Student: The binder covers a mostly helical surface of an HNH nuclease domain-containing protein from Aetokthonos hydrillicola.

Target: MSKVRQNYWKLVLEETETRCIYSNLVLTTDNISLDHYLPWSFVAHDLLWNLIPIIPSVNSSKSNNIPSVDKYFHKFIELQHLGLTVSKNKMTDQEWNKYIESYIADLKITDRNNLLDYKILTIAYSNTVLPLVSLAINQGFSGNWYY

Starting minibinder, 87 residues: MEEKRVKIVAKTENETLVLEAVKVGDRVKAKYRIEMKKGDETVVLEGELEGFVSGDPQVREYLKIVLEFVNSEEDRKKLEELASPPN

In silico complex, binder last:
């Protein structure tokens, strides 16, 4: 499972220069860790819509904290949109459909091509993630993490 | 104490936003529906959020996203007031 998700993001990184949303350092396929935007201890899954590549040392610093939404949420969505766009262009429709199943389900997007529309994706991520941030904070997670 | 209610209906050729929100002090509860025409289909996106403007940056971020659909200065000011901490 984790190798499949790593291969997805490594394909994206091979096609375009991408920076860690927290450190702003350039990401390479040799120096990344897949990070849960919403921490695993809260969501209890490794679904791709919640995973992005980051610099490994940032992952240790972030731990179980939720990144402050005012600084990082839009950067997270932009990186996810880039990943969806690159993977759509580089994969067959059959391969791509398998990778994006959790996006469709959890972002509640009825037509998978709407994942490629940044405006629609932003609204869908906001409807799914921002209420979850509030729930996690009510359960005791920190919502104010900054790198 | 004082309850402030806001309703915004914003339409363009291809987009419709309906937002209903209530603010009491620092607390906001908002619901919205966005319809977007995309070729032959209409994409419908609904959302709601509740929280504190000064203490919960996810509330401010959510309102900023909805602000992108507002198409009049009057409605923009209403939404910005919702996102402002109380006096």
């Amino acid at each position: 499972m984790s190798k499949v998700r790593q291969n997805y993001w490594k394909l994206v990184l091979e096609e375009t220069e991408t920076r860690c949303i927290y450190s702003n350092l350039v990401l390479t396929t040799d120096n990344i860790s897949l990070d849960h935007y919403l921490p695993w201890s809260f969501v209890a899954h490794d679904l791709l819509w919640n995973l992005i590549p980051i610099i490994p040392s940032v992952n240790s610093s972030k731990s179980n904290n939720i990144p402050s939404v005012d600084k990082y949420f839009h950067k997270f969505i932009e990186l996810q949109h880039l990943g969806l766009t690159v993977s759509k262009n580089k994969m067959t429709d059959q391969e791509w459909n398998k990778y994006i199943e959790s996006y469709i389900a959890d972002l509640k997007i009825t037509d998978r091509n709407n994942l490629l529309d940044y405006k629609i994706l932003t609204i869908a991520y906001s409807n799914t993630v921002l209420p979850l941030v509030s729930l996690a904070i009510n359960q005791g997670f920190s919502g104010n993490w900054y790198y | 104490m004082e309850e402030k209610r806001v309703k915004i209906v914003a339409k363009t050729e291809n987009e419709t936003l309906v937002l209903e929100a209530v603010k009491v002090g620092d607390r906001v509860k908002a619901k919205y529906r966005i319809e977007m025409k995309k070729g032959d289909e209409t994409v419908v996106l609904e959302g709601e959020l509740e929280g504190f403007v000064s203490g919960d940056p996810q509330v401010r971020e959510y309102l900023k996203i909805v602000l992108e659909f507002v198409n009049s200065e009057e409605d923009r000011k209403k939404l910005e007031e919702l996102a402002s901490p109380p006096n």

How does it sit there?

Tutor: Its strands and first helix cover target Ile120, Ile123 and Leu130, with polar contacts alongside. All structures and effects here are predicted, with no binding measurements behind them. Each trial is compared with the reference, the best design so far. Edited residues belong to the binder; the partners they touch belong to the target.

Student: Gln58 lies against Leu130 and Val133 and hydrogen-bonds to Ser134; Phe69 rests on Lys119 and Ile123. Do Q58M and F69G improve recognition?

Tutor: No, predicted recognition worsens. Met58 touches Leu130 and Ser134 without the hydrogen bond, and Gly69 has no lasting contact. Removing the ring probably uncovers Ile123, though either edit could contribute.

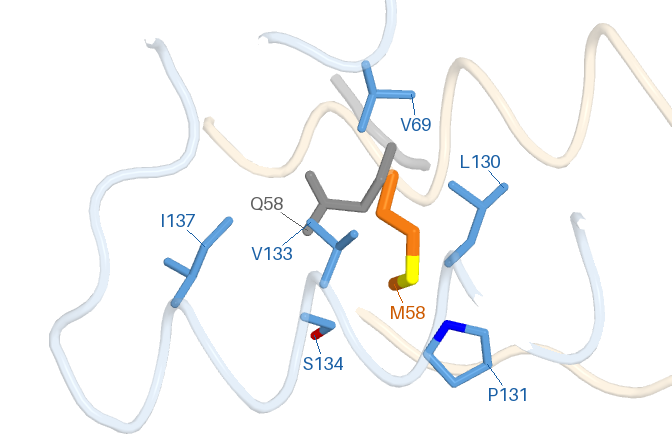
Q58M near target Leu130, Val133 and Ser134, with the old side chain gray, the new orange and the target blue. In every panel, a dashed line is a polar contact in that particular model; only those that persist from model to model count as bonds in the text.

Student: Glu15 forms a salt bridge with Lys119, and Tyr32 hydrogen-bonds to Asn127. Do E15V, Y32K and F69A, which removes that same ring, hurt or help?

Tutor: They hurt predicted binding badly, leaving no reliable placement. Losing a charge pair and two rings together may be too much.

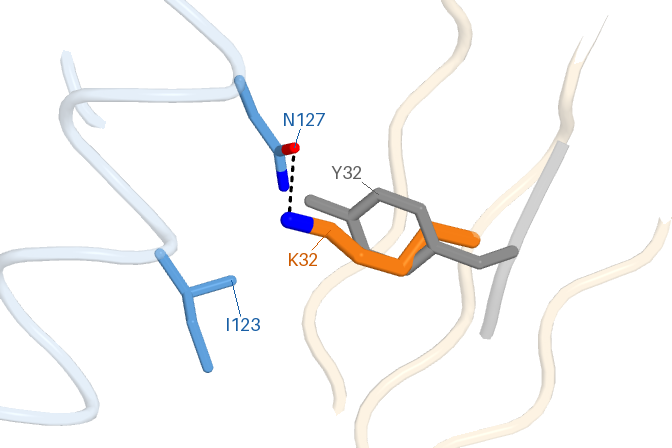
Y32K near target Ile123 and Asn127.

Student: Val43 sits on Ile120. Would V43T strengthen the grip, together with Q58N beside Ser134?

Tutor: No, the modelled grip weakens. Thr43 keeps Ile120 and hydrogen-bonds to Asn114, while binder Lys38 loses its bond there. Asn58 bonds to Ser134 and the Leu130 backbone. New hydrogen bonds may not repay the cost of shedding water near a greasy patch.

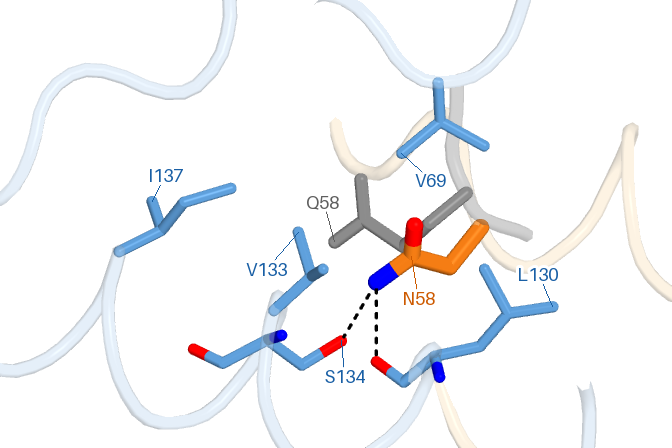
Q58N near target Leu130, Val133 and Ser134.

Student: Glu41 sits near the like-charged Asp111. My colleague thinks E41Q with Q58G, stripping the side chain from Ser134, binds more poorly. Is that true?

Tutor: No, predicted binding is comparable. Both new residues only graze the target, but binder Asp56 and Pro57 gain contact with Ser134 and Ile137. Those gains, or reduced repulsion, may offset the loss.

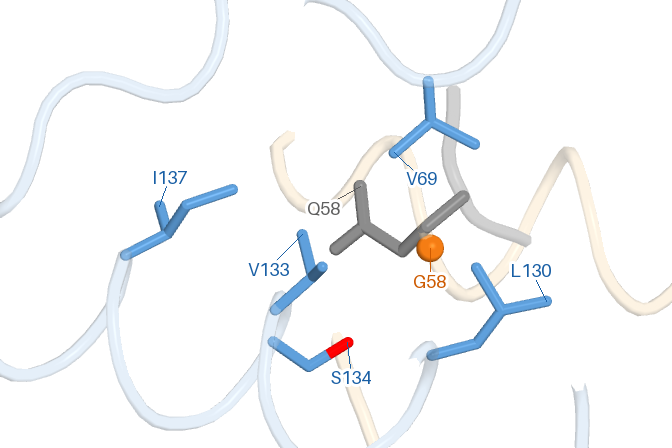
Q58G near target Leu130, Val133 and Ser134.

Student: Glu61 touches Val69 and hydrogen-bonds to His74. Is binding better with E61D, plus E15S at the Lys119 salt bridge?

Tutor: No, it is predicted to be far worse, with no dependable pose. Serine cannot form that bridge, and aspartate may fall short of His74.

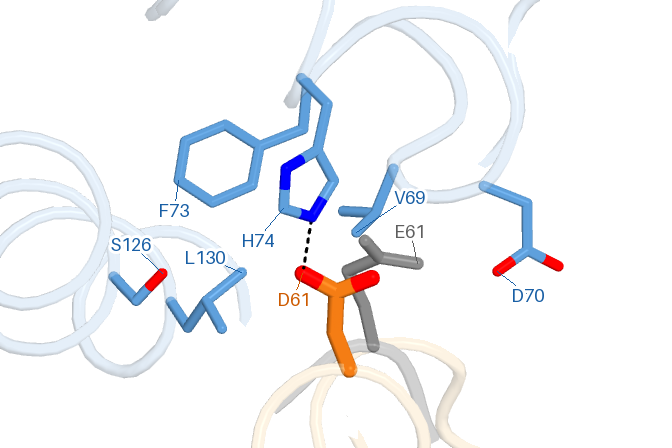
E61D near target Val69, Asp70 and His74.

Student: Glu46 bonds to Asn127 through its backbone. Does E46P improve recognition, with E61S at the His74 contact?

Tutor: No, computed recognition declines. Pro46 keeps the bond, while Ser61 hardly reaches the target. Binder Arg60 gains a salt bridge with Asp70, but binder Lys38 loses its bond to Asn114. Proline may also strain the strand.

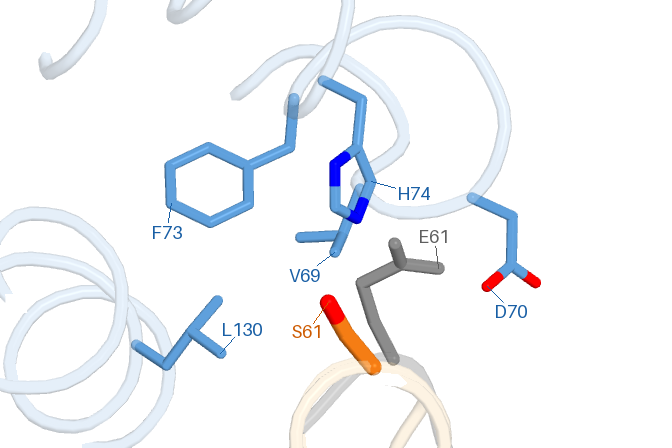
E61S near target Val69, His74 and Leu130.

Student: Does E61S hurt or help when paired with F69Y, at the ring on Lys119 and Ile123?

Tutor: Neither, in the prediction. Ser61 touches Leu130, Tyr69 retains Lys119, and the Arg60 bridge reappears. Glu61 thus seems replaceable, which casts suspicion on the proline in the previous trial.

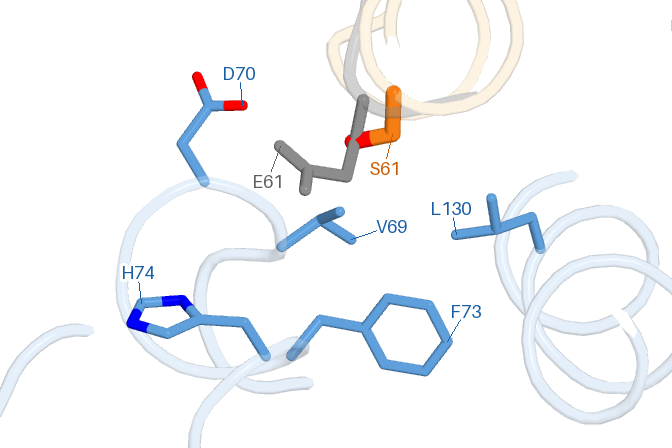
E61S near target Phe73, His74 and Leu130.

Student: Ile65 contacts His74 and Thr122. Would I65T strengthen the grip, alongside Y32K at the Asn127 bond and F69H over Ile123?

Tutor: Yes, the predicted grip is far stronger, and this becomes the reference. Lys32 hydrogen-bonds to Ser126, while Thr65 and His69 touch only lightly. Binder Glu41 and Glu61 gain contact with Asp111 and Phe73. Smaller helix side chains may let the binder settle better, but no edit is isolated. Y32K also appeared in a heavy loss, so context matters.

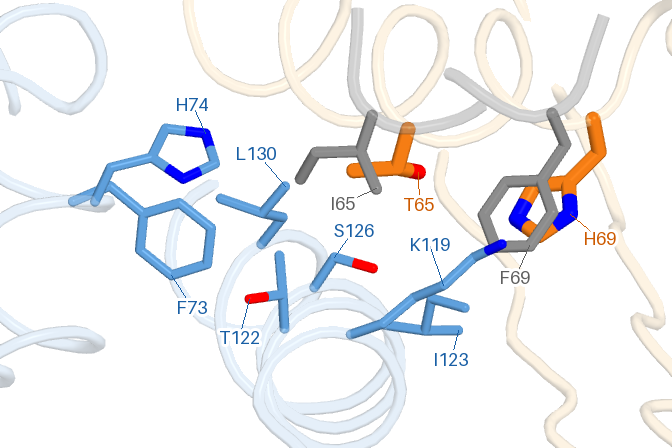
I65T and F69H near target Lys119, Ile123 and Ser126.

Student: Leu45 covers Ile120 and Ile123, and Gly47 brushes Asn127. My colleague expects poorer binding from L45H with G47E. Your opinion?

Tutor: The prediction agrees: binding is much poorer, and the pose uncertain. Histidine probably suits the two isoleucines badly, and glutamate may crowd Asn127.

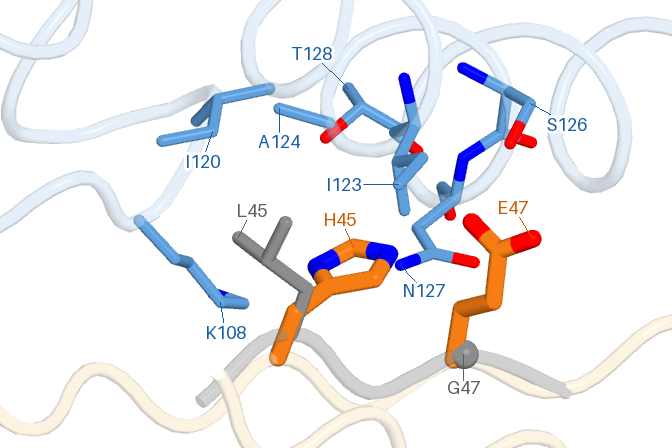
L45H and G47E, overlaid on the earlier pose, near target Ile120, Ile123 and Asn127.

Student: Glu41 now touches Asp111 and bonds to Asn114. Leu49 lies on Leu130 and Pro131, and Gly51 has no regular partner. Is binding better with E41K, L49I and G51D?

Tutor: No, far worse in the model, with no trustworthy placement. Lysine should complement Asp111, but the Asn114 bond or the strand's fit may matter more.

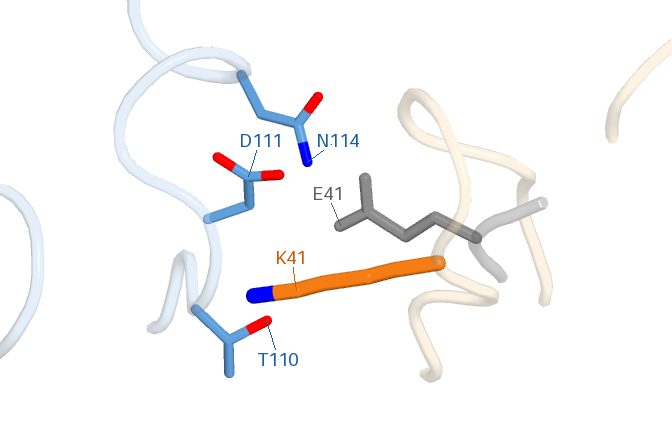
E41K, overlaid on the earlier pose, near target Asp111 and Asn114.

Student: Glu48 grazes Pro131, and Glu50's backbone bonds to Ser134. Do E48A and E50A improve recognition?

Tutor: No, predicted recognition falls sharply, and no pose is convincing. The contacts don't explain this, since alanine retains the backbone.

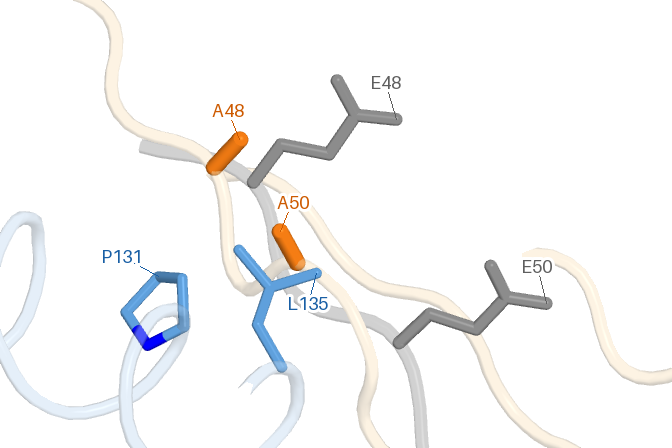
E48A and E50A, overlaid on the earlier pose, near target Pro131 and Leu135.

Student: Tyr62 rests on Ser126 and Leu130. Does Y62I hurt or help, with E41A beside Asp111 and Asn114?

Tutor: The pair hurts predicted binding greatly. Ala41 loses contact, Ile62 keeps only Leu130, and binder Lys32, Leu49 and Glu61 each lose a contact. The tyrosine ring may support its neighbours.

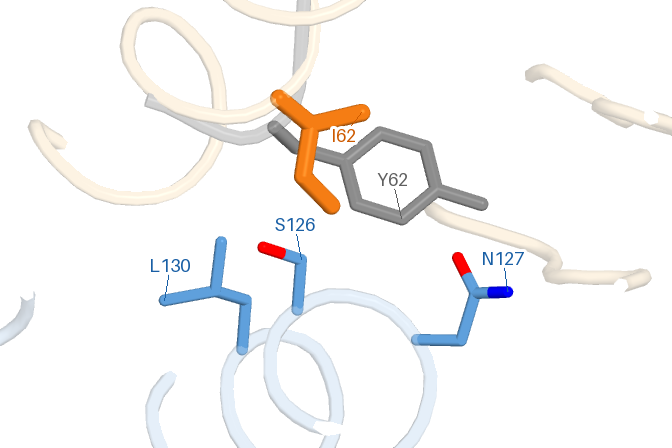
Y62I near target Ser126, Asn127 and Leu130.

Student: Lys32 bonds to Ser126, and Asp56 skims Ile137. Would K32N and D56N strengthen the grip?

Tutor: Yes, predicted binding strengthens, making this the reference. Asn32 bonds to Asn127, Asn56 settles on Ile137, and binder Thr65 takes over the Ser126 bond. Binder Pro57 gains Val69 and Asp70, though Glu61 and Tyr62 each lose a contact. Neutral amides may be easier to bury here than charges.

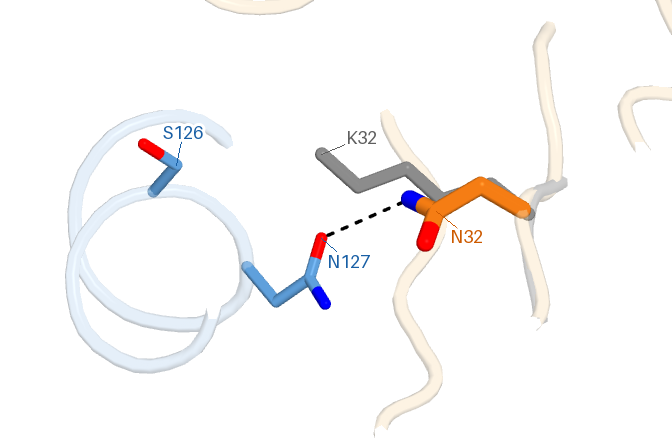
K32N near target Ser126 and Asn127.

Student: Ile34 touches Ile123, Met36 lies on Lys119 and Ile120, and Val66 has no steady partner. Is my colleague right that I34Y, M36Q and V66Y bind more poorly?

Tutor: Yes, by the prediction. Both tyrosines touch Ile123, and Tyr66 bonds to Asn127, but Gln36 makes only faint contact. Losing methionine's greasy cover may outweigh the additions.

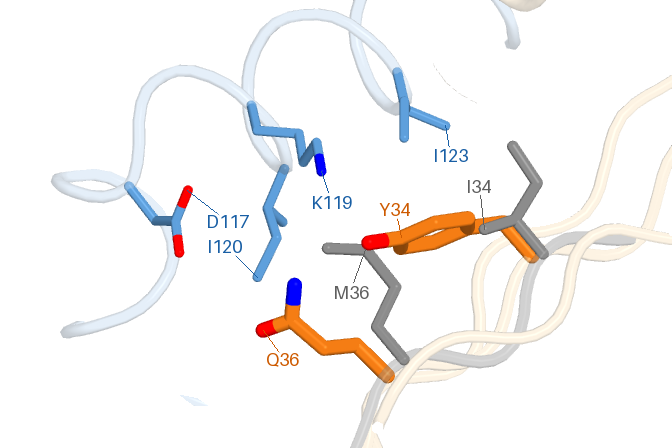
M36Q and I34Y near target Lys119, Ile120 and Ile123.

Student: Glu15 still pairs with Lys119, and Pro57 contacts Val69 and Asp70. Is binding better with E15K and P57Y?

Tutor: No, it is predicted to be far worse, without a credible pose. Lysine would face a like charge, and tyrosine may be too bulky. Every variant replacing Glu15 fares this badly, though each carries other edits.

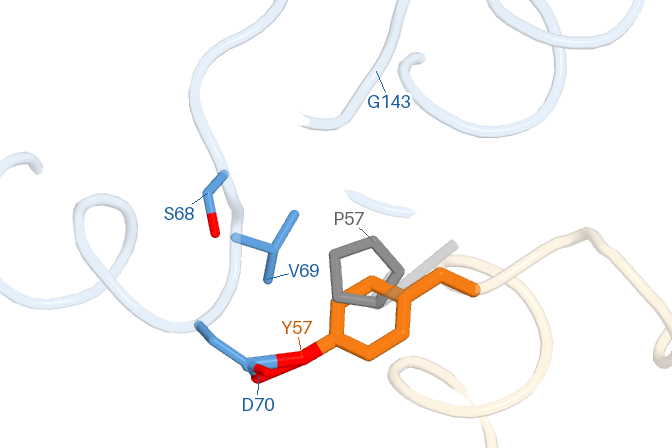
P57Y near target Val69 and Asp70.

Student: Lys23 makes no lasting contact. Does K23R improve recognition, with M36Q over Lys119 and Ile120?

Tutor: No, modelled recognition is much worse. Arg23 stays clear; Gln36 touches Ile120 and bonds to Asn114. Binder Glu50, Asn56 and Pro57 lose contacts, despite gains by Glu61 and Thr65. Again, methionine seems to suit this patch better.

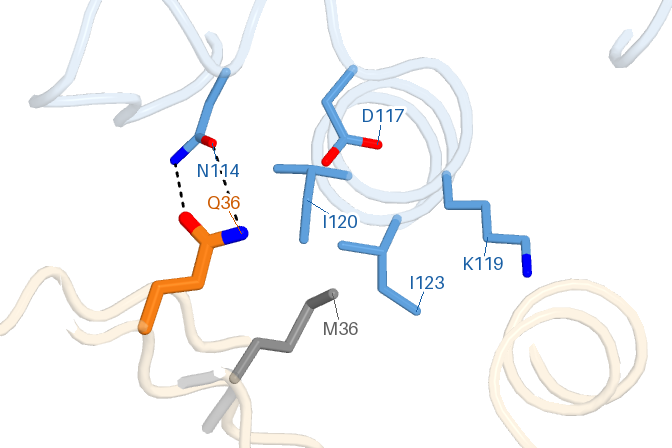
M36Q near target Asn114, Lys119 and Ile120.

Student: Ile8, Lys23 and Asp75 all lack steady contacts. Do I8V, K23R and D75E hurt or help?

Tutor: They hurt predicted binding, although none gains a contact. The interface offers no explanation, and K23R may share the blame for the previous loss.

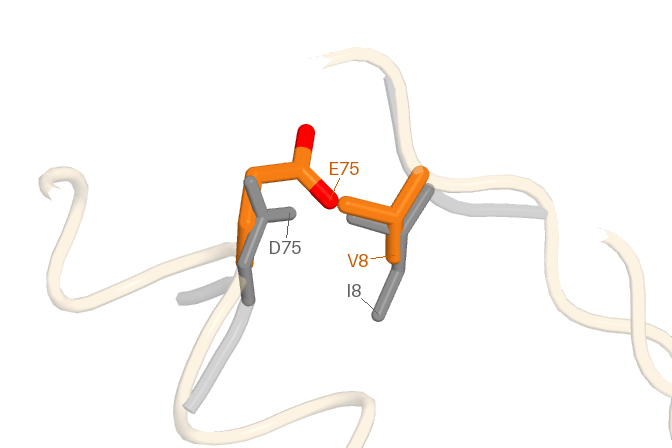
I8V and D75E, with no target residue near enough to draw.

Student: Which design is best overall?

Tutor: The one carrying Y32N, D56N, I65T and F69H. Its predicted binding is far better than the start's, with a confidently modelled interface.

Final sequence: MEEKRVKIVAKTENETLVLEAVKVGDRVKAKNRIEMKKGDETVVLEGELEGFVSGNPQVREYLKTVLEHVNSEEDRKKLEELASPPN

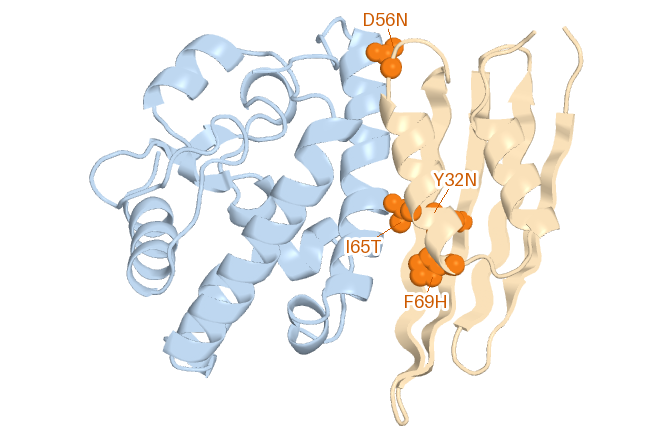
The final complex, target pale blue and binder pale orange, with changed side chains as orange spheres.

Student: What does this target want from a binder?

Tutor: The predictions favor nonpolar cover on target Ile120 and Ile123 from binder Ile34, Met36, Val43 and Leu45, and on target Leu130 from binder Leu49 and Tyr62. Around that, they favor binder Glu15 against target Lys119, binder Lys38 against target Asp117, and strand backbone bonds to target Asn127 and Ser134.

On the binder, the best combination has neutral amides at 32 and 56, threonine at 65 and histidine at 69, while 58 and 61 can tolerate small residues. The predictions discourage polar replacements over the isoleucines, removing the ring at 62 or 69, bulk at 57, and losing Glu15 or the Glu48 and Glu50 pair. Because edits always came in groups, each preference remains an inference.